Changing a nanobody against glucosamine 6-phosphate N-acetyltransferase

The target was glucosamine 6-phosphate N-acetyltransferase from Poales.

Target sequence: MTQTQACFADLATLGDNHYVGVIEDPVSGRILASGSVLIERKFIRGGCKVGHIEDVVVDKAARRIHLGQRIVDHLVHYAKTIGCYKVILDCKPDLRGFYKKCGFVESNVQMALYF

Starting nanobody, numbered sequentially like the target: QVQLVESGGGLVQAGGSLRLSCAASGSNFRIVLMGWYRQAPGKQRELVAVINRRGRKLYADSVEGRSTISSDNAKNTVYLQLSSLKPEDTAVYYCNAMSRDPGEPIEFDSYWGQGTQVTVSS

A model of the two together, with the target as the first chain:
Amino acid sequence: MTQTQACFADLATLGDNHYVGVIEDPVSGRILASGSVLIERKFIRGGCKVGHIEDVVVDKAARRIHLGQRIVDHLVHYAKTIGCYKVILDCKPDLRGFYKKCGFVESNVQMALYF
Amino acid sequence: QVQLVESGGGLVQAGGSLRLSCAASGSNFRIVLMGWYRQAPGKQRELVAVINRRGRKLYADSVEGRSTISSDNAKNTVYLQLSSLKPEDTAVYYCNAMSRDPGEPIEFDSYWGQGTQVTVSS
Repeated sequence: MTQTQACFADLATLGDNHYVGVIEDPVSGRILASGSVLIERKFIRGGCKVGHIEDVVVDKAARRIHLGQRIVDHLVHYAKTIGCYKVILDCKPDLRGFYKKCGFVESNVQMALYF
Repeated sequence: QVQLVESGGGLVQAGGSLRLSCAASGSNFRIVLMGWYRQAPGKQRELVAVINRRGRKLYADSVEGRSTISSDNAKNTVYLQLSSLKPEDTAVYYCNAMSRDPGEPIEFDSYWGQGTQVTVSS
């Protein structure tokens, strides 16, 4: 179920660097949780990889079955399997507790410049 | 609340193609994932394809290589190009949107269109 995705310059190459994971309801096939990992390749130390988790969402009705942690754990596992030495993400302050339960620690502050 | 309007279904001969579209509208919503499901008579609804706001896509095995999902984020519209259609692709195709209310951390609600019929004749 690995999905290939491309930026517009070169479709085939960029698809290898992005993964979308889902958790489906086995009866209905409905997606209950989803998230993605963008793989950044570095040109140092043998081509180290960093995973960037993005777009984590969980069905409102499924909150009692820990799907948020499960989808994050799945993405972390994927990143480890393909050789990332770390996984990072950015989140709103009210999600700090959620990601701490997933094993993340606060590291830095995101700075954005909007046009 | 989110309203979804599908279009593009119809009757087509085997081997043919169709392009489905789905536009989302409403207020106080942020779509995080859109996609297509289908339901053939007597069968359960099944995932066909989904796309997130960054353009990343996931396809069901049954349609891999024969479908392409794409989006126009400015219009909150998603498209499904179906090609090399087979009689077993006959189904009602439903658009789905997963949307968060402003201020919700990571939780979404699912919204569904009313469906568009695709019929593939031999």

All structures and binding effects here were computed, and none were measured.

The first step changed R to A at position 56, in CDR2, and was predicted to favor complex formation. The binder's R56 had hydrogen-bonded to target H18 and packed against H18 and V20. Alanine kept that packing and bonded to H18 through its backbone, so the long charged side chain was apparently dispensable. Although binder V50 lost touch with target I31, this became the baseline.

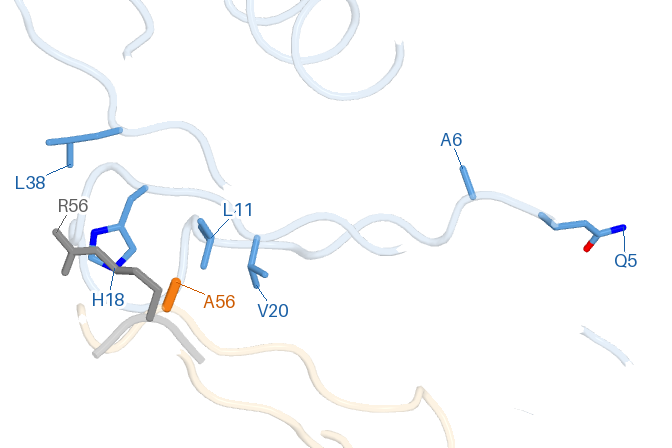
R to A at position 56 near target H18 and V20, with the old side chain gray, the new one orange and target residues blue. Throughout, dashed lines are the polar contacts of just the one model drawn; the text goes by what most predictions agree on, which may be fewer bonds.

With E to K at position 107, in CDR3, the binder was expected to bind far less strongly. E107 had rested against target K60, and the variant could not be placed reliably on the target. Putting one lysine beside another plausibly caused repulsion. The glutamate stayed.

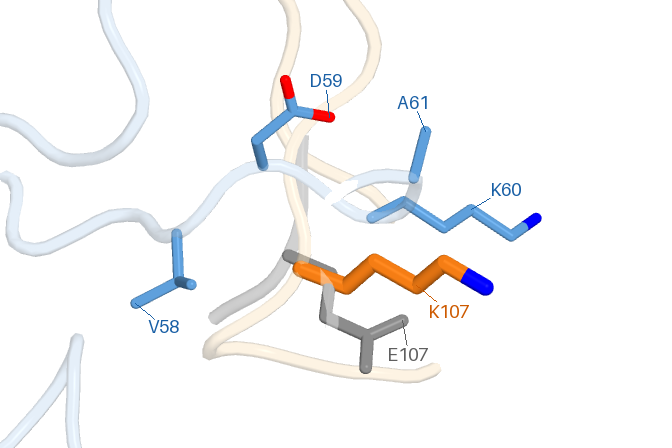
E to K at position 107, overlaid on the earlier pose, near target D59 and K60.

For M to F at position 98, also in CDR3, predicted binding went down. Both side chains packed against target I31, so the contacts alone did not explain the drop. A rigid aromatic ring may have fitted that spot less comfortably than flexible methionine. The change was dropped.

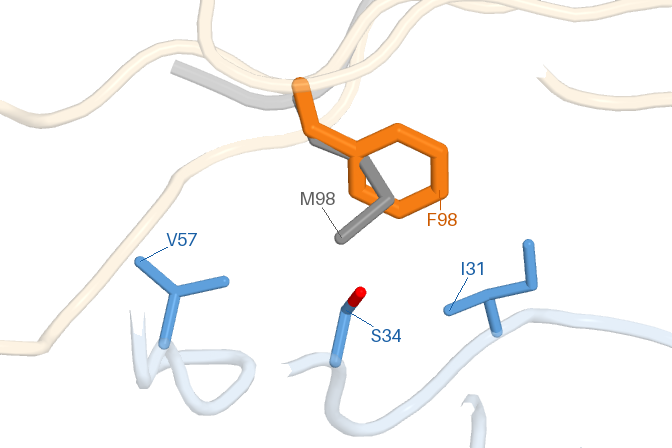
M to F at position 98, with target I31, S34 and V57.

Relative to the baseline, K to T at position 57 together with I to Y at position 106 seemed to favor the modelled complex. In CDR2, residue 57 only grazed target V20 either way. In CDR3, residue 106 kept its backbone hydrogen bond with target V58, while its packing moved from target F98 to the helix residue L95. That made tyrosine the likelier contributor, though the pairing left the credit uncertain. Both changes entered the baseline.

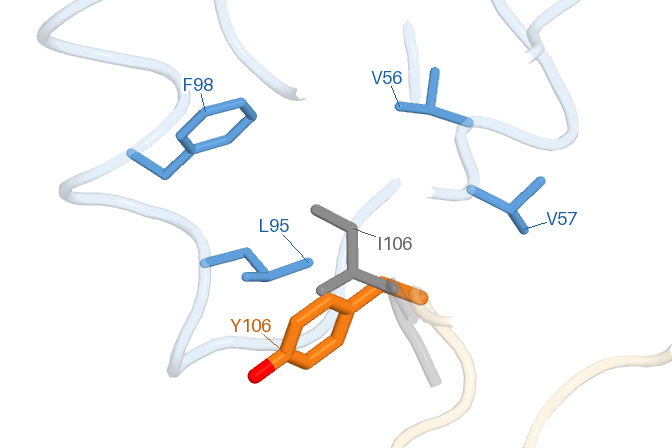
I to Y at position 106, with target V57, L95 and F98.

After R to K at position 54, in CDR2, the binder was predicted to bind about as strongly. Arginine had a backbone hydrogen bond to target H18, packing against H18 and E54, and a salt bridge with E54. Lysine lost the hydrogen bond but still touched H18 and paired with both target E54 and D55. Either positive side chain apparently suited this acidic patch, and arginine was retained.

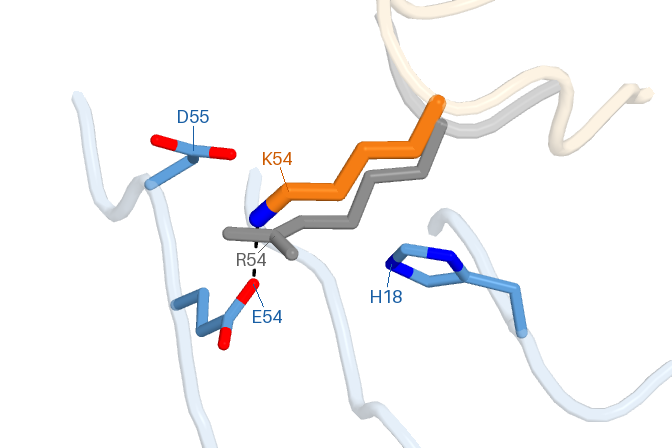
R to K at position 54, with target H18, E54 and D55.

The next step combined N to V at position 52 with F to L at position 108, and predicted binding fell steeply, with no dependable pose. N52, in CDR2, had only brushed target V20 and S36. F108, in CDR3, had packed against target L32, V57, V58 and D59, with backbone hydrogen bonds to V58 and K60. Losing that well-seated ring was the more obvious suspect, but the effects could not be separated. Neither change was kept.

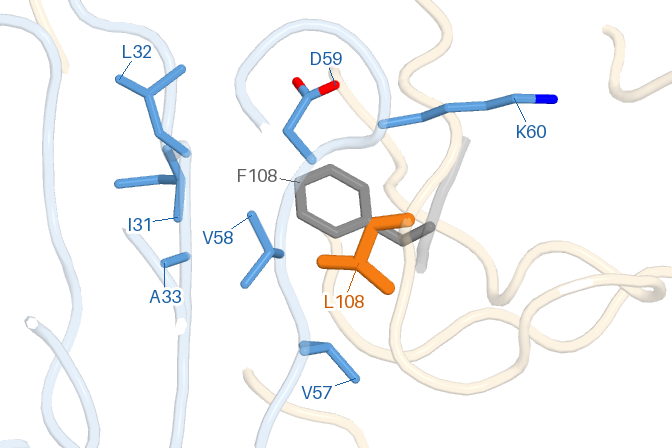
F to L at position 108, with target L32 and V57 through K60.

E to K at position 107 was then tried on the updated baseline, and was computed to strongly disfavor complex formation. Glutamate's contact with target K60 again gave way to an unresolved pose, consistent with a clash of positive charges. E107 remained.

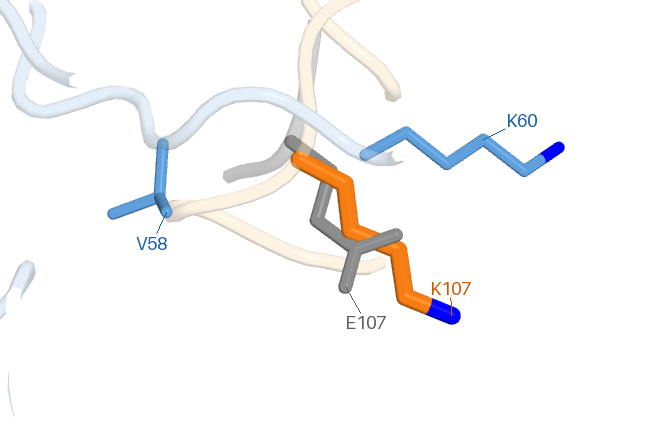
E to K at position 107, superimposed on the earlier pose, beside target V58 and K60.

With P to T at position 105, in CDR3, the binder was expected to bind less strongly. Proline had made only glancing contact with target V57 and K92, whereas threonine packed against K92 and L95. Binder Y106 also gained packing on target V58, and binder D109 a salt bridge with target K60. These gains did not account for the decline, so proline may have mattered by holding the loop in shape. It stayed.

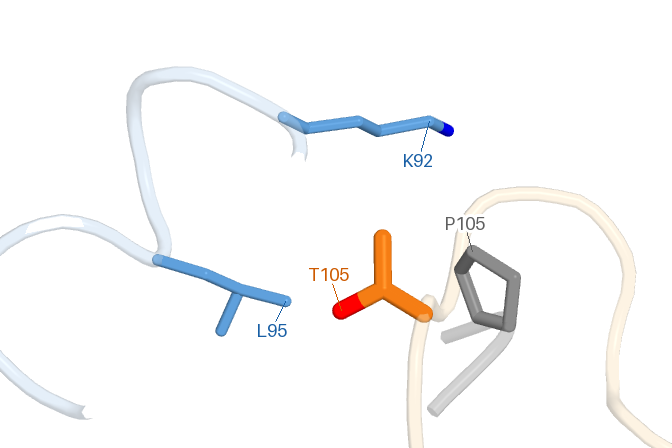
P to T at position 105, with target K92 and L95.

For T to V at position 57, predicted binding showed no real movement. Both residues merely skimmed target V20, so trading a hydroxyl for a methyl presumably had little to act on. The baseline kept threonine.

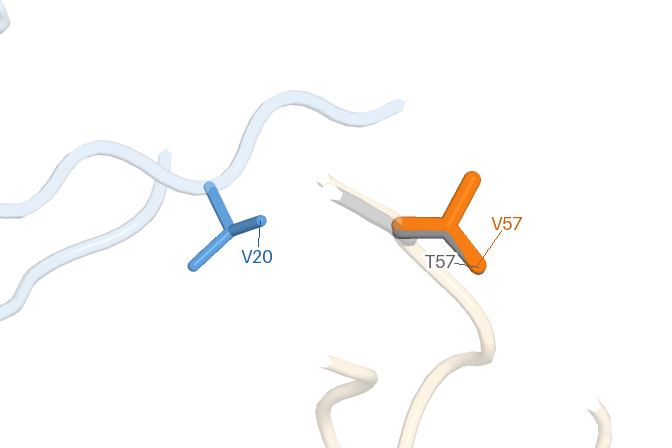
T to V at position 57, near target V20.

Changing L to R at position 58 along with M to A at position 98 seemed to leave predicted complex formation about where it was. L58, in CDR2, had packed against target V22. Arginine instead reached target A9 and L11, hydrogen-bonded to the D10 backbone and formed a salt bridge with E24. Alanine at 98 lost target I31, which binder L33 picked up as the pose shifted, while binder Q44 and R54 lost hydrogen bonds. Gains and losses may have cancelled, and the pair was not adopted.

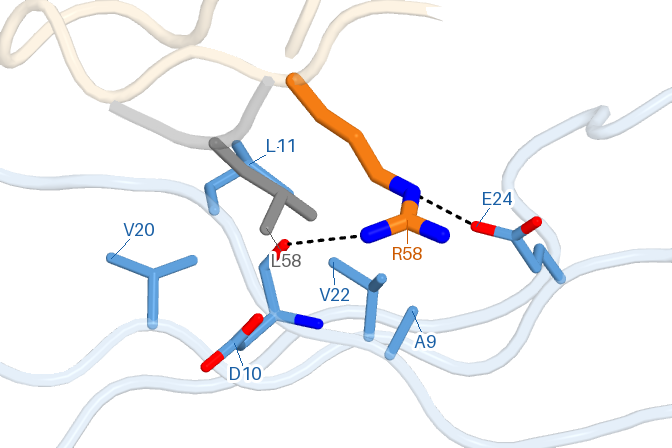
L to R at position 58, with target A9, D10, L11, V22 and E24.

With M to L at position 98, the binder was predicted to bind more strongly. Leucine still packed against target I31, and binder framework residue Y37 gained a hydrogen bond to the target G29 backbone. Binder R54 and D109 lost packing on target E54 and K60, respectively. A compact, branched side chain perhaps fitted against I31 better than methionine or phenylalanine did. This became the baseline.

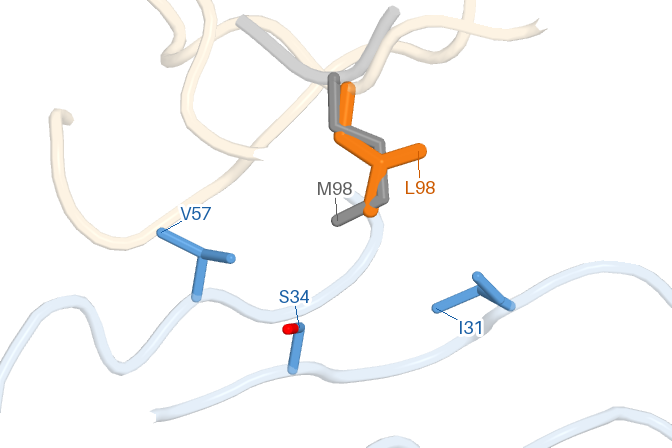
M to L at position 98, with target I31, S34 and V57.

For Y to N at position 59 plus Y to F at position 106, predicted binding held about level. Residue 59, in CDR2, had no lasting target contact in either form. Y106 had packed against target K92 and L95 and hydrogen-bonded to the K92 backbone. Phenylalanine gave up K92 but lay against target V56, V58, G68, L95 and F98, keeping the backbone bond with V58. Broader hydrophobic packing may have made up for the missing hydroxyl. The baseline was unchanged.

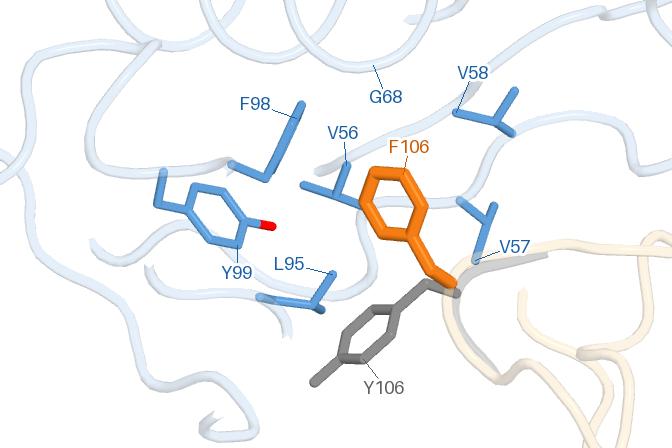
Y to F at position 106, with target V56, V58, G68, L95 and F98.

R to K at position 100 combined with Y to I at position 106 appeared to disfavor the modelled complex. In CDR3, lysine kept arginine's packing on target V57 but lost its salt bridge with D55. Isoleucine packed against target V56, V58 and F98 but let go of K92 and L95. New contacts from binder P105 and D109 evidently did not compensate. Either change could have been responsible, and both were discarded.

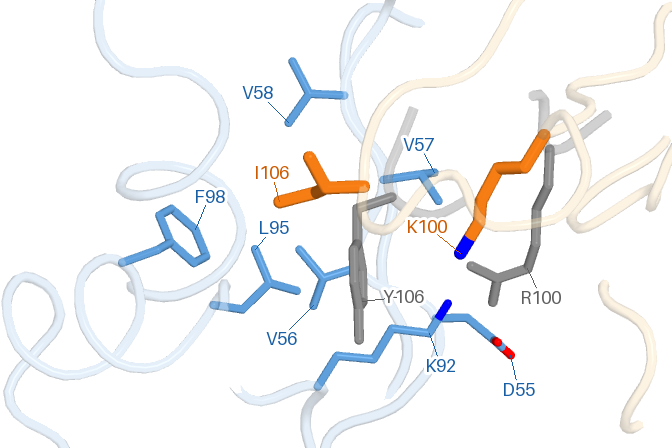
Y to I at position 106 and R to K at position 100, with target D55, V57, K92, L95 and F98.

After T to Q at position 57, the binder was expected to bind much as before. The longer glutamine still only brushed target V20, reinforcing the impression of a tolerant position at the rim. Threonine stayed.

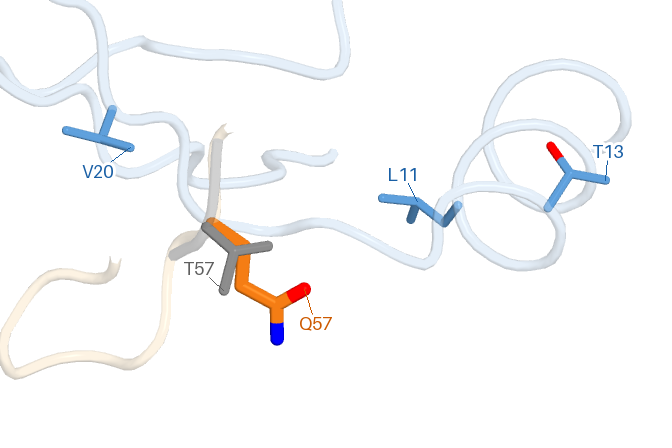
T to Q at position 57, with target L11, T13 and V20.

For L to Y at position 33, in CDR1, predicted binding dropped sharply. Leucine had sat in light contact with target V20, V22, I31 and S34, and tyrosine yielded no trustworthy pose. There was probably too little room for a large ring against those strands, so leucine was kept.

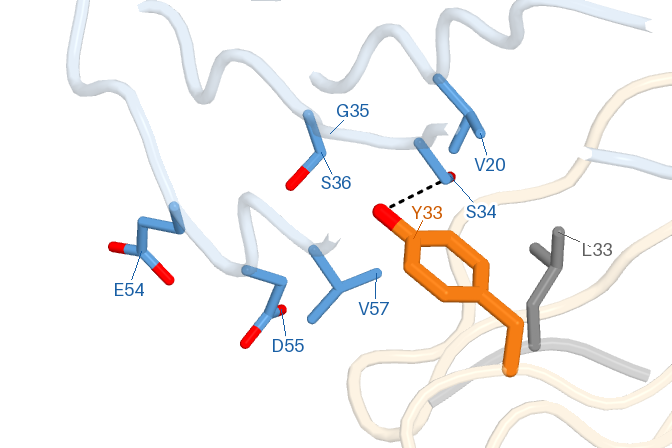
L to Y at position 33, with target V20, S34, S36 and E54.

Relative to the baseline, F to M at position 108 was predicted to disfavor complex formation. Methionine touched the same target residues, I31, L32, V57, V58 and D59, and kept the backbone bonds with V58 and K60. Around target K60, binder D109 gained contact while binder D101 lost packing. The contacts offered no clear cause, but a flat, rigid ring may have filled the site better than a flexible chain. F108 was retained.

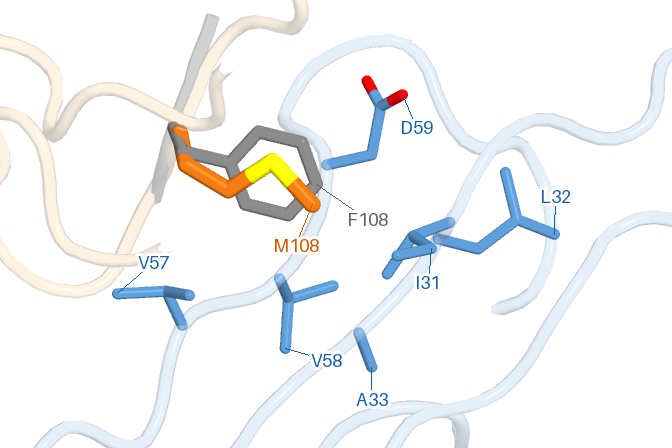
F to M at position 108, with target I31, L32 and V57 through D59.

The best design overall carried R to A at position 56, K to T at position 57, M to L at position 98 and I to Y at position 106. It was predicted to bind far better than the start, with a confidently modelled interface.

Final nanobody: QVQLVESGGGLVQAGGSLRLSCAASGSNFRIVLMGWYRQAPGKQRELVAVINRRGATLYADSVEGRSTISSDNAKNTVYLQLSSLKPEDTAVYYCNALSRDPGEPYEFDSYWGQGTQVTVSS

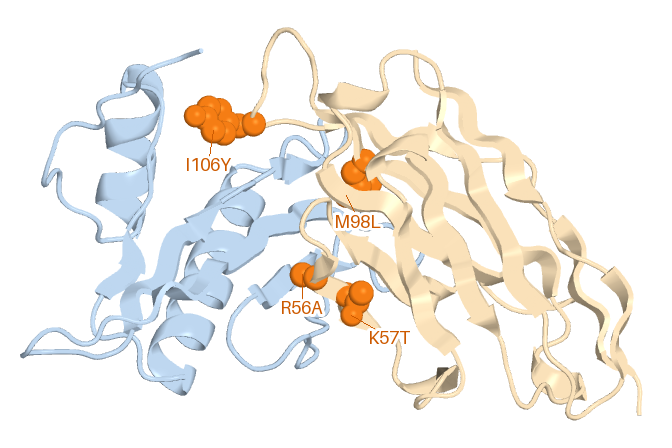
The final complex, with the target pale blue, the binder pale orange and the side chains that differ from the start as orange spheres.

For this target, the predictions favor a CDR3 whose backbone pairs with target V58 and K60 through binder positions 106 and 108. They favor phenylalanine at 108 against target L32 and V57, leucine at 98 against target I31, and probably an aromatic at 106 toward target L95, though 106 was never changed alone. Charges are best kept complementary, with binder D101 and E107 near target K60, R100 near target D55, and arginine or lysine at 54 near target E54.

Around this core, alanine suits binder position 56 against target H18, Y19 and V20, while 57 tolerates several side chains. Framework residues Y37 and Q44 add hydrogen bonds to the target backbone between V27 and I31. The predictions argue against lysine at 107, bulky rings at 33 or 98, methionine at 108, and trading proline for threonine at 105, even though that trade added contacts.